The target is a Sel1 repeat family protein from Cyanophyceae: MSEARFPGYLEYQQQDFEAAWPKVIRAAEAGNAEAQCMVGTLYQLGLGAKIDSDKAIEWYERSSAQGYSVATNNLAGMLAIRGEHERSRQLYRLSRQQGFEHSPTISG

Starting antibody Fv, numbered sequentially along each chain: VH: QVQLVQSGAEVKKPGSSVKVSCKASGGAFSWYGFSWVRQAPGQGLEWMGGIIPFFDFTNYAQKFQGRVTITADESTSTAYMELSSLRSEDTAVYYCARGVFGVEPRNFWGQGTLVTVSS VL: DIQMTQSPSSLSASVGDRVTITCRASQSKFVEINWYQQKPGKAPKLLIYAADKLQSGVPSRFSGSGSGTDFTLTISSLQPEDFATYYCQQNYSMRQTFGQGTKVEIK

Modelled complex:
């Protein structure tokens, strides 16, 4: 069964971000960790909304707090870019513990 | 320090294809957005498309849809742009450019690759 | 795709002059505007991002303004090294469009 994991999932996968946005944000506000990570990505990349790195981090933090390894990895990357290297390294370790298999190499 | 080094100049015949590489250094390759921008002699800048390897997101300008393929190889930290069915009007300098997401858009540009299409 | 109409296509000015270049976007939907400088034989260099934010290392005589569909790059006191072509560029949902360019020539 390829039913959507939550409303907006299929639209996001099809890169129809205008259609995806109102559905994904609703799922994220309802606590869905994958949807929270997607909202973080929508803000990080400015997909259907203005780029907002602070909001991207906030949503990644919410998703990461639920153990969603992708969000933990993405958060670590954003913090490394901001120069928060120690916290970033800690989050990369956590992401691997949560099951994420593809961490990039970060100098620092 | 970020550096983008592109492959060398090429001379191509009409109807053939060209693949230009852009090797990035100095950071986590997959988290950068890469754009390909070309400039024909005496003309302005023209965006062709871009890729964000981390998100597996690829997008193309309408003009190039169907002729351009943009890819990335994380193991070699290299982005690629392939343009097919070349015509004389595709003669241009092709640039790769990179931005940093979620902080400020710092565009780093490669040195450019001249592609000449002639019979 | 969003079209960017840039004006003028060229201008000549003296050192010390105030120079203004304008860009109009065909749509206003979350358009983020960047400005680039390109000197002959060189890759473009980012000057202004997000319409009005000065890129690190860029002289303060450069400024950007505007919102909606109308955007402006200003050089408050033109210097000899400012001879170049200037491009505006919109960015929306990772799709980009450049204006046609404005060539600035020093008298």
């Amino acid at each position: 069964m390829s039913e959507a994991r939550f409303p907006g999932y299929l639209e996001y996968q099809q890169q129809d971000f205008e259609a995806a946005w109102p559905k994904v944000i609703r799922a994220a506000e309802a606590g869905n960790a994958e949807a929270q990570c997607m909202v973080g990505t929508l803000y990080q990349l400015g997909l259907g909304a203005k780029i907002d790195s602070d909001k991207a981090i906030e949503w990644y933090e919410r998703s990461s707090a639920q153990g969603y390894s992708v969000a933990t990895n993405n958060l670590a990357g954003m913090l490394a870019i901001r120069g928060e290297h120690e916290r970033s390294r800690q989050l990369y370790r956590l992401s691997r513990q949560q099951g994420f298999e593809h961490s990039p190499t970060i100098s620092g | 320090q970020v550096q983008l080094v592109q492959s060398g100049a090429e001379v191509k015949k009409p109807g053939s294809s060209v693949k230009v590489s852009c090797k990035a250094s100095g950071g986590a390759f997959s988290w950068y957005g890469f754009s390909w921008v070309r400039q024909a002699p005496g003309q302005g800048l023209e965006w062709m498309g871009g890729i964000i390897p981390f998100f597996d997101f690829t997008n193309y300008a309408q003009k190039f849809q169907g002729r351009v393929t943009i890819t990335a190889d994380e193991s070699t930290s290299t982005a690629y742009m392939e343009l097919s069915s070349l015509r004389s009007e595709d003669t241009a300098v092709y640039y790769c450019a990179r931005g940093v997401f979620g902080v400020e858009p710092r565009n780093f540009w490669g040195q450019g690759t001249l592609v000449t299409v002639s019979s | 795709d969003i079209q960017m109409t840039q004006s003028p296509s060229s201008l000549s000015a003296s050192v010390g002059d105030r120079v203004t270049i304008t860009c109009r976007a065909s749509q206003s939907k979350f358009v983020e505007i960047n400005w680039y400088q390109q000197k002959p034989g060189k890759a473009p260099k980012l000057l202004i991002y997000a319409a009005d934010k000065l890129q690190s290392g860029v002289p303060s005589r450069f400024s950007g303004s505007g919102s909606g569909t109308d955007f402006t790059l200003t050089i408050s006191s033109l210097q000899p090294e400012d001879f170049a072509t200037y491009y505006c560029q919109q960015n929306y949902s990772m799709r980009q469009t450049f204006g046609q360019g404005t060539k600035v020539e020093i008298k």

All structures and binding effects here are computed predictions, not experimental findings.

Q: Light F30 in CDR-L1 rests on target G48 and A49, and light S93 in CDR-L3 hydrogen-bonds to the backbone of target G46 and G48. Would light F30L+S93G disrupt binding?

A: Yes, predicted binding weakens, and no reliable pose emerges. A smaller hydrophobe and a more flexible backbone may hold this target loop poorly.

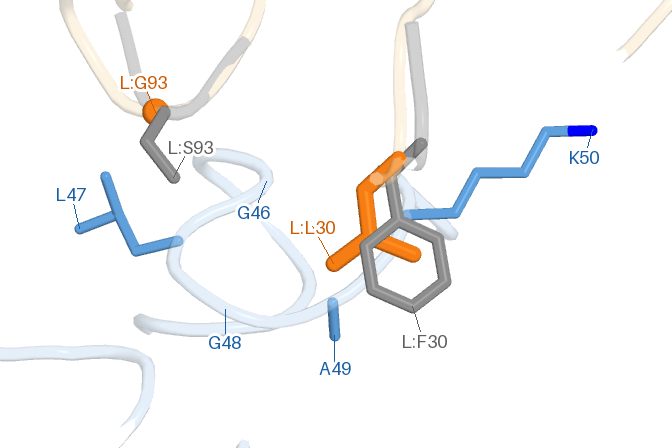
Light F30L+S93G beside target G46 to K50, with old side chains gray, new ones orange and target residues blue. Only one of the repeated predictions is pictured each time, with dashes for its possible hydrogen bonds; some don't hold up in repeat predictions, and the text doesn't count them.

Q: At the same two loop contacts, should I expect light F30N+S93K to boost binding?

A: No, expect a steep decline. The pose is uncertain, but losing the ring or crowding the loop with lysine could be responsible.

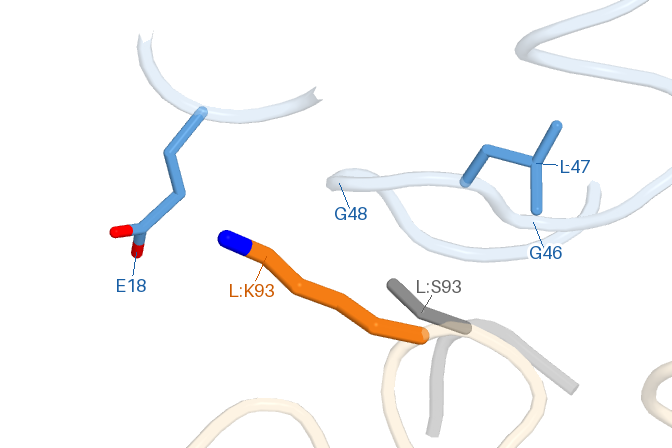
Light S93K near target E18 and G46 to G48, overlaid on the earlier pose.

Q: In CDR-H2, heavy F54 touches target N74, and heavy F57 touches target Q15, F17 and L47. Light E32 in CDR-L1 meets target I51. Would heavy F54M+F57Y with light E32V bind better or worse than the running best?

A: Worse, in the prediction. Without a dependable pose, the three effects cannot be separated.

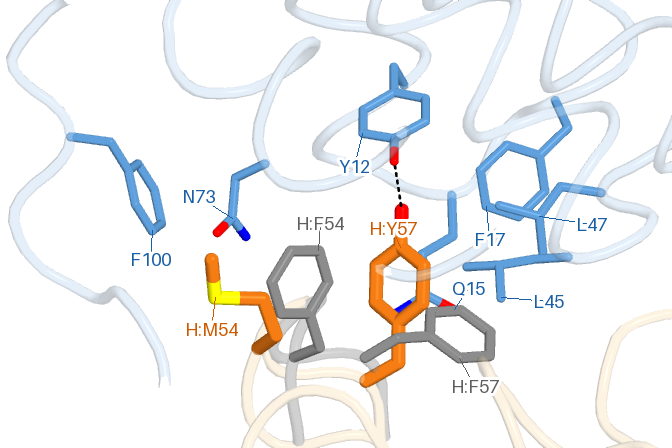
Heavy F54M+F57Y with target Q15, F17, L47 and N73.

Q: Is light E32F+S93K, which alters the contacts with target I51, G46 and G48, worse at binding than the running best?

A: Yes, it is predicted to be much worse, with no clear pose. Both lysine variants fare badly, casting suspicion on light K93, though neither isolates it.

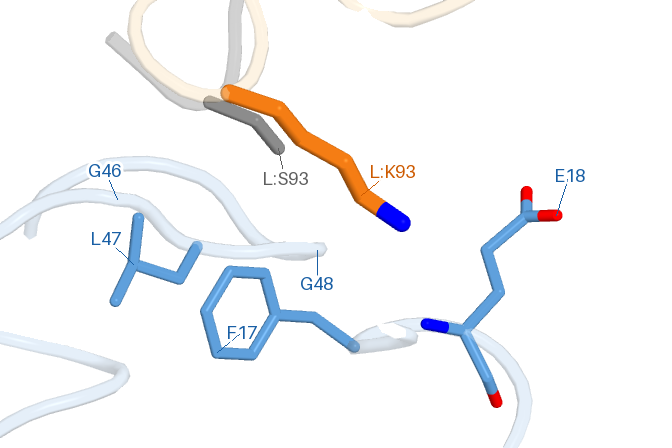
Light S93K near target F17, E18 and G46 to G48, overlaid on the earlier pose.

Q: Heavy G102 in CDR-H3 makes a backbone hydrogen bond to target S53, and light K29 in CDR-L1 forms a salt bridge with target E18. Would heavy G102R with light K29Y disrupt binding?

A: Yes, modelled binding falls, and the pose is unresolved. Arginine may not fit glycine's space, and tyrosine cannot supply lysine's charge.

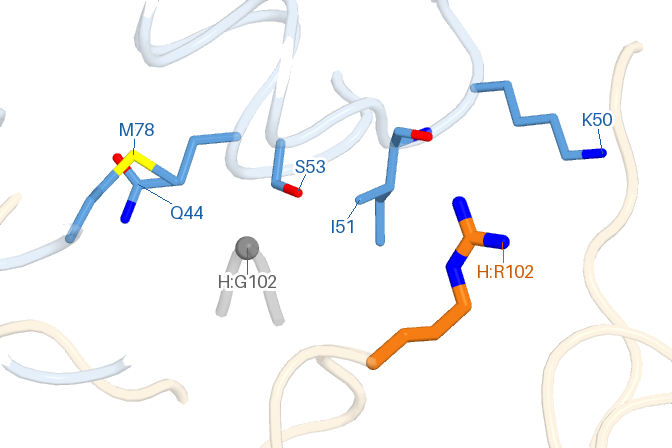
Heavy G102R near target Q44, I51 and S53, overlaid on the earlier pose.

Q: Heavy W31 in CDR-H1 lies against target G77, while heavy T58 in CDR-H2 grazes target Q15. Should I expect heavy W31D+T58N to boost binding?

A: No, expect a decline. The new contacts are uncertain, but a helical glycine leaves a flat patch that probably suits a broad ring better than a carboxylate.

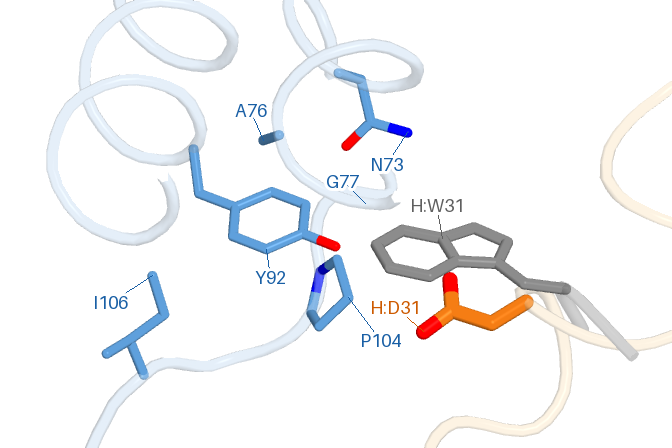
Heavy W31D with target N73, G77 and Y92.

Q: Would light E32W+S93M, again at the contacts with target I51, G46 and G48, bind better or worse than the running best?

A: Worse, as computed, and without a trustworthy pose. Hydrophobic bulk may be unwelcome at one or both positions.

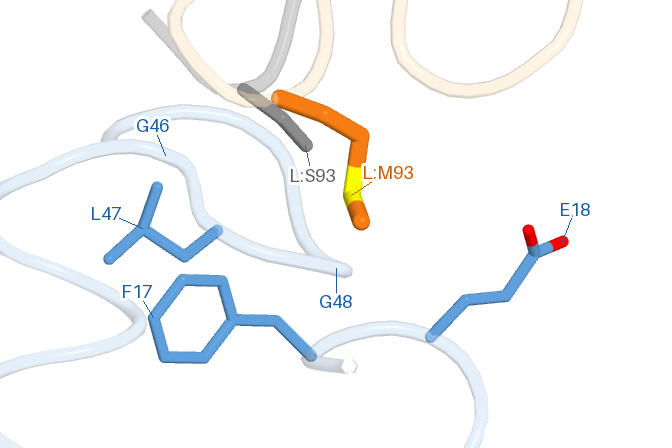
Light S93M with target F17, E18 and G46 to G48.

Q: Light V31 in CDR-L1 has no lasting target contact, while light S93 holds the backbone of target G46 and G48. Is light V31I+S93N worse at binding than the running best?

A: No, it is predicted to be better and becomes the running best. Light N93 hydrogen-bonds to target E18 and the G48 backbone, while light I31 stays out of contact. Light Y92 settles against target G48, although light K29 loses its salt bridge. A compact amide plausibly suits this polar spot, but either mutation may contribute.

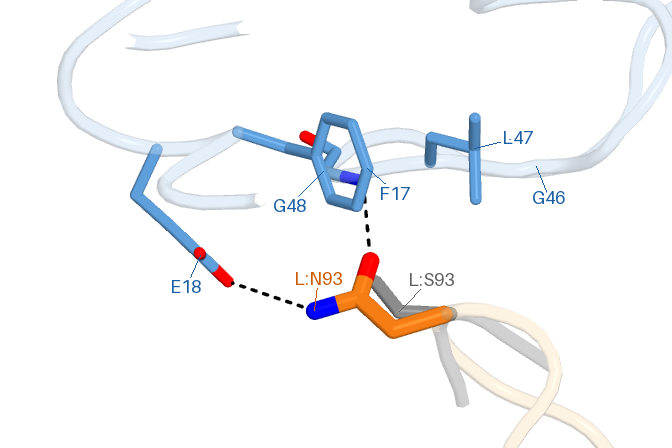
Light S93N with target F17, E18 and G46 to G48.

Q: Heavy F101 in CDR-H3 now only brushes target Q44, L45 and I81, and light I31 makes no stable contact. Would heavy F101P with light I31A disrupt binding?

A: No, predicted binding improves, and both mutations are kept. Heavy P101 packs against target L45 and makes a backbone hydrogen bond to target Q44, while light E32 regains contact with target I51. Proline may stiffen the loop in a useful shape, though its effect is not isolated.

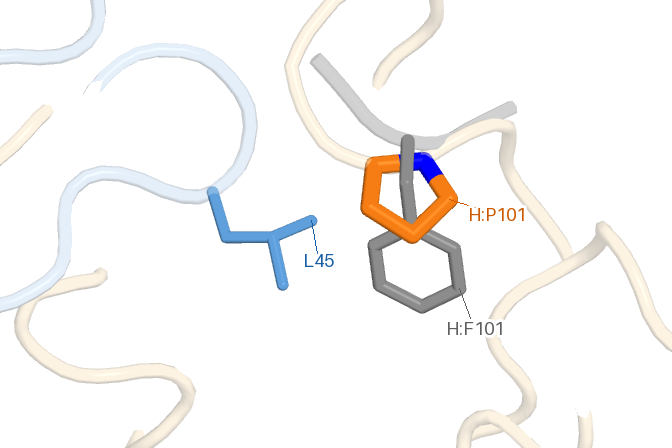
Heavy F101P with target L45.

Q: In CDR-L3, light Y92 hydrogen-bonds to target E18 and leans on target G48. Light N93 touches target F17 and bonds to the backbone of target G46 and G48. Should I expect light Y92N+N93H to boost binding?

A: No, expect a large drop. No convincing pose remains, possibly because a shorter side chain next to a bulkier one misaligns those hydrogen bonds.

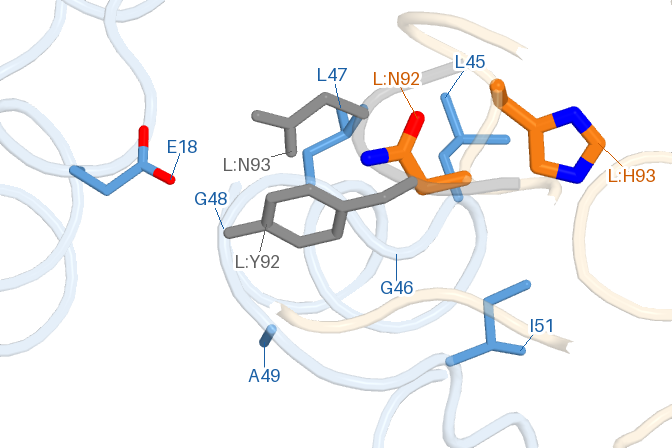
Light Y92N+N93H near target E18 and G46 to A49, overlaid on the earlier pose.

Q: Light F30 covers target G48, A49 and K50, while light R95 in CDR-L3 has no persistent contact. Would light F30G+R95S bind better or worse than the running best?

A: Worse, according to the prediction. Light G30 only skims target K50, and light S95 remains unengaged. Heavy F55 loses target Q44, and light N93 loses target F17. The heavy G102 hydrogen bond and light K29 salt bridge return, but apparently cannot offset the lost packing.

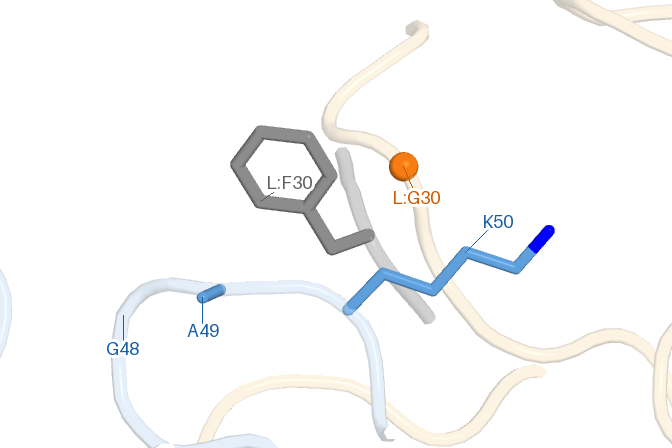
Light F30G with target G48, A49 and K50.

Q: Heavy F54 rests on target N74, and heavy E104 in CDR-H3 lacks a regular contact. Is heavy F54H+E104D worse at binding than the running best?

A: No, modelled binding is better, and both mutations carry forward. Heavy H54 hydrogen-bonds to target N74, and heavy D104 packs against target I81. Histidine keeps a ring while offering the target amide a polar partner, though either new contact could explain the gain.

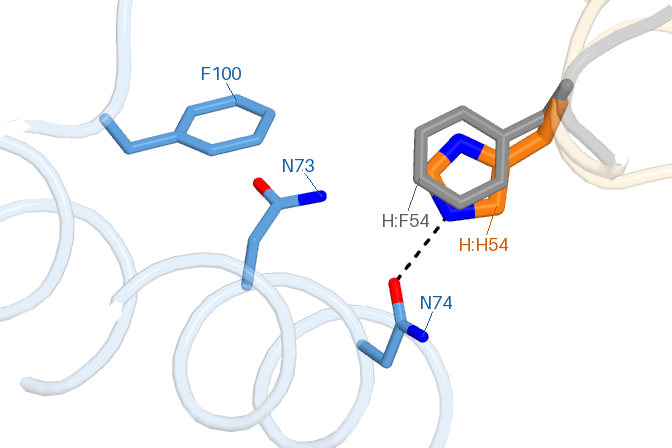
Heavy F54H with target N73, N74 and F100.

Q: Heavy H54 holds that bond to target N74, and light E32 touches target I51. Would heavy H54G with light E32M disrupt binding?

A: Yes, predicted binding drops sharply. Neither new residue keeps a steady contact and the pose shifts, suggesting that one or both old side chains help position the antibody.

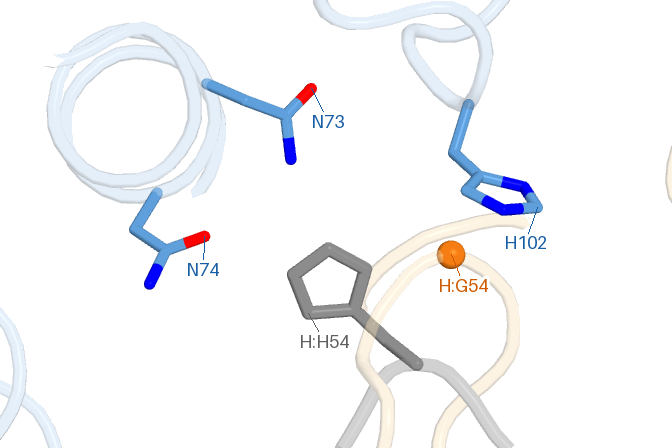
Heavy H54G with target N73, N74 and H102.

Q: Heavy A28 in CDR-H1 and heavy G99 and V100 in CDR-H3 currently make no consistent target contact. Should I expect heavy A28L+G99R+V100A to boost binding?

A: Yes, a boost is predicted, and all three are kept. Heavy L28 reaches target A80 and I81, heavy A100 grazes target I81, and heavy R99 has no stable contact. Leucine may help by covering a hydrophobic patch of helix, but no variant tests it alone.

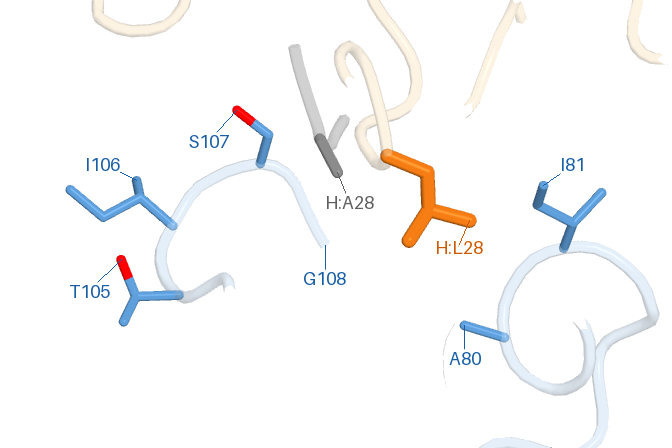
Heavy A28L with target A80, I81 and T105 to G108.

Q: Heavy F29 in CDR-H1 has no sustained contact, and heavy A100 just reaches target I81. Would heavy F29L+A100I bind better or worse than the running best?

A: Worse, as modelled. Heavy I100 packs against target I81, while heavy L29 stays unengaged. Heavy T58 gains a backbone hydrogen bond to target Q15, and heavy P101 trades target I51 for L45. However, heavy L28 loses target A80 and I81, which may outweigh the gains.

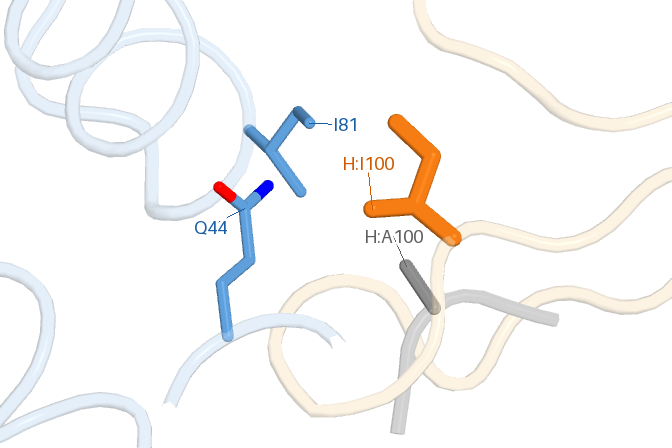
Heavy A100I with target Q44 and I81.

The overall best carries heavy A28L+F54H+G99R+V100A+F101P+E104D and light V31A+S93N, and is predicted to bind far better than the start, with a confidently modelled interface: VH: QVQLVQSGAEVKKPGSSVKVSCKASGGLFSWYGFSWVRQAPGQGLEWMGGIIPHFDFTNYAQKFQGRVTITADESTSTAYMELSSLRSEDTAVYYCARRAPGVDPRNFWGQGTLVTVSS VL: DIQMTQSPSSLSASVGDRVTITCRASQSKFAEINWYQQKPGKAPKLLIYAADKLQSGVPSRFSGSGSGTDFTLTISSLQPEDFATYYCQQNYNMRQTFGQGTKVEIK

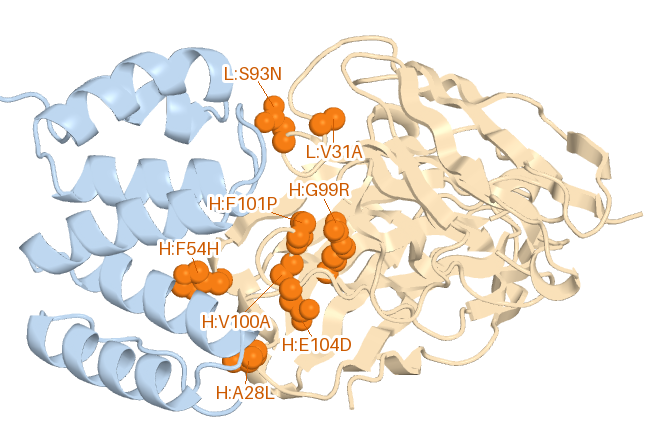
The final complex, with the target pale blue, the binder pale orange and side chains that differ from the start as orange spheres.

Along the target loop from G46 to I51, the predictions favor aromatic rings at light 30 and 92, asparagine at light 93 for bonds to the target backbone, and glutamate at light 32. Light K29 and Y92 give target E18 polar partners. Hydrophobic heavy I52, F55 and F57 and light M94 cover target L45 and L47.

On the target helix from N74 to I81, they favor a hydrogen-bonding histidine at heavy 54, a broad tryptophan at heavy 31 and leucine at heavy 28, with heavy Y32, V103 and D104 also surrounding target I81. Heavy 100 to 102 does best with compact alanine, proline and glycine.

The predictions argue against stripping the rings from light 30, light 92 or heavy 31, placing lysine or other large residues at light 93, making light 32 hydrophobic, or enlarging heavy 100 or 102. Because every variant combines mutations, these single-position preferences remain inferences.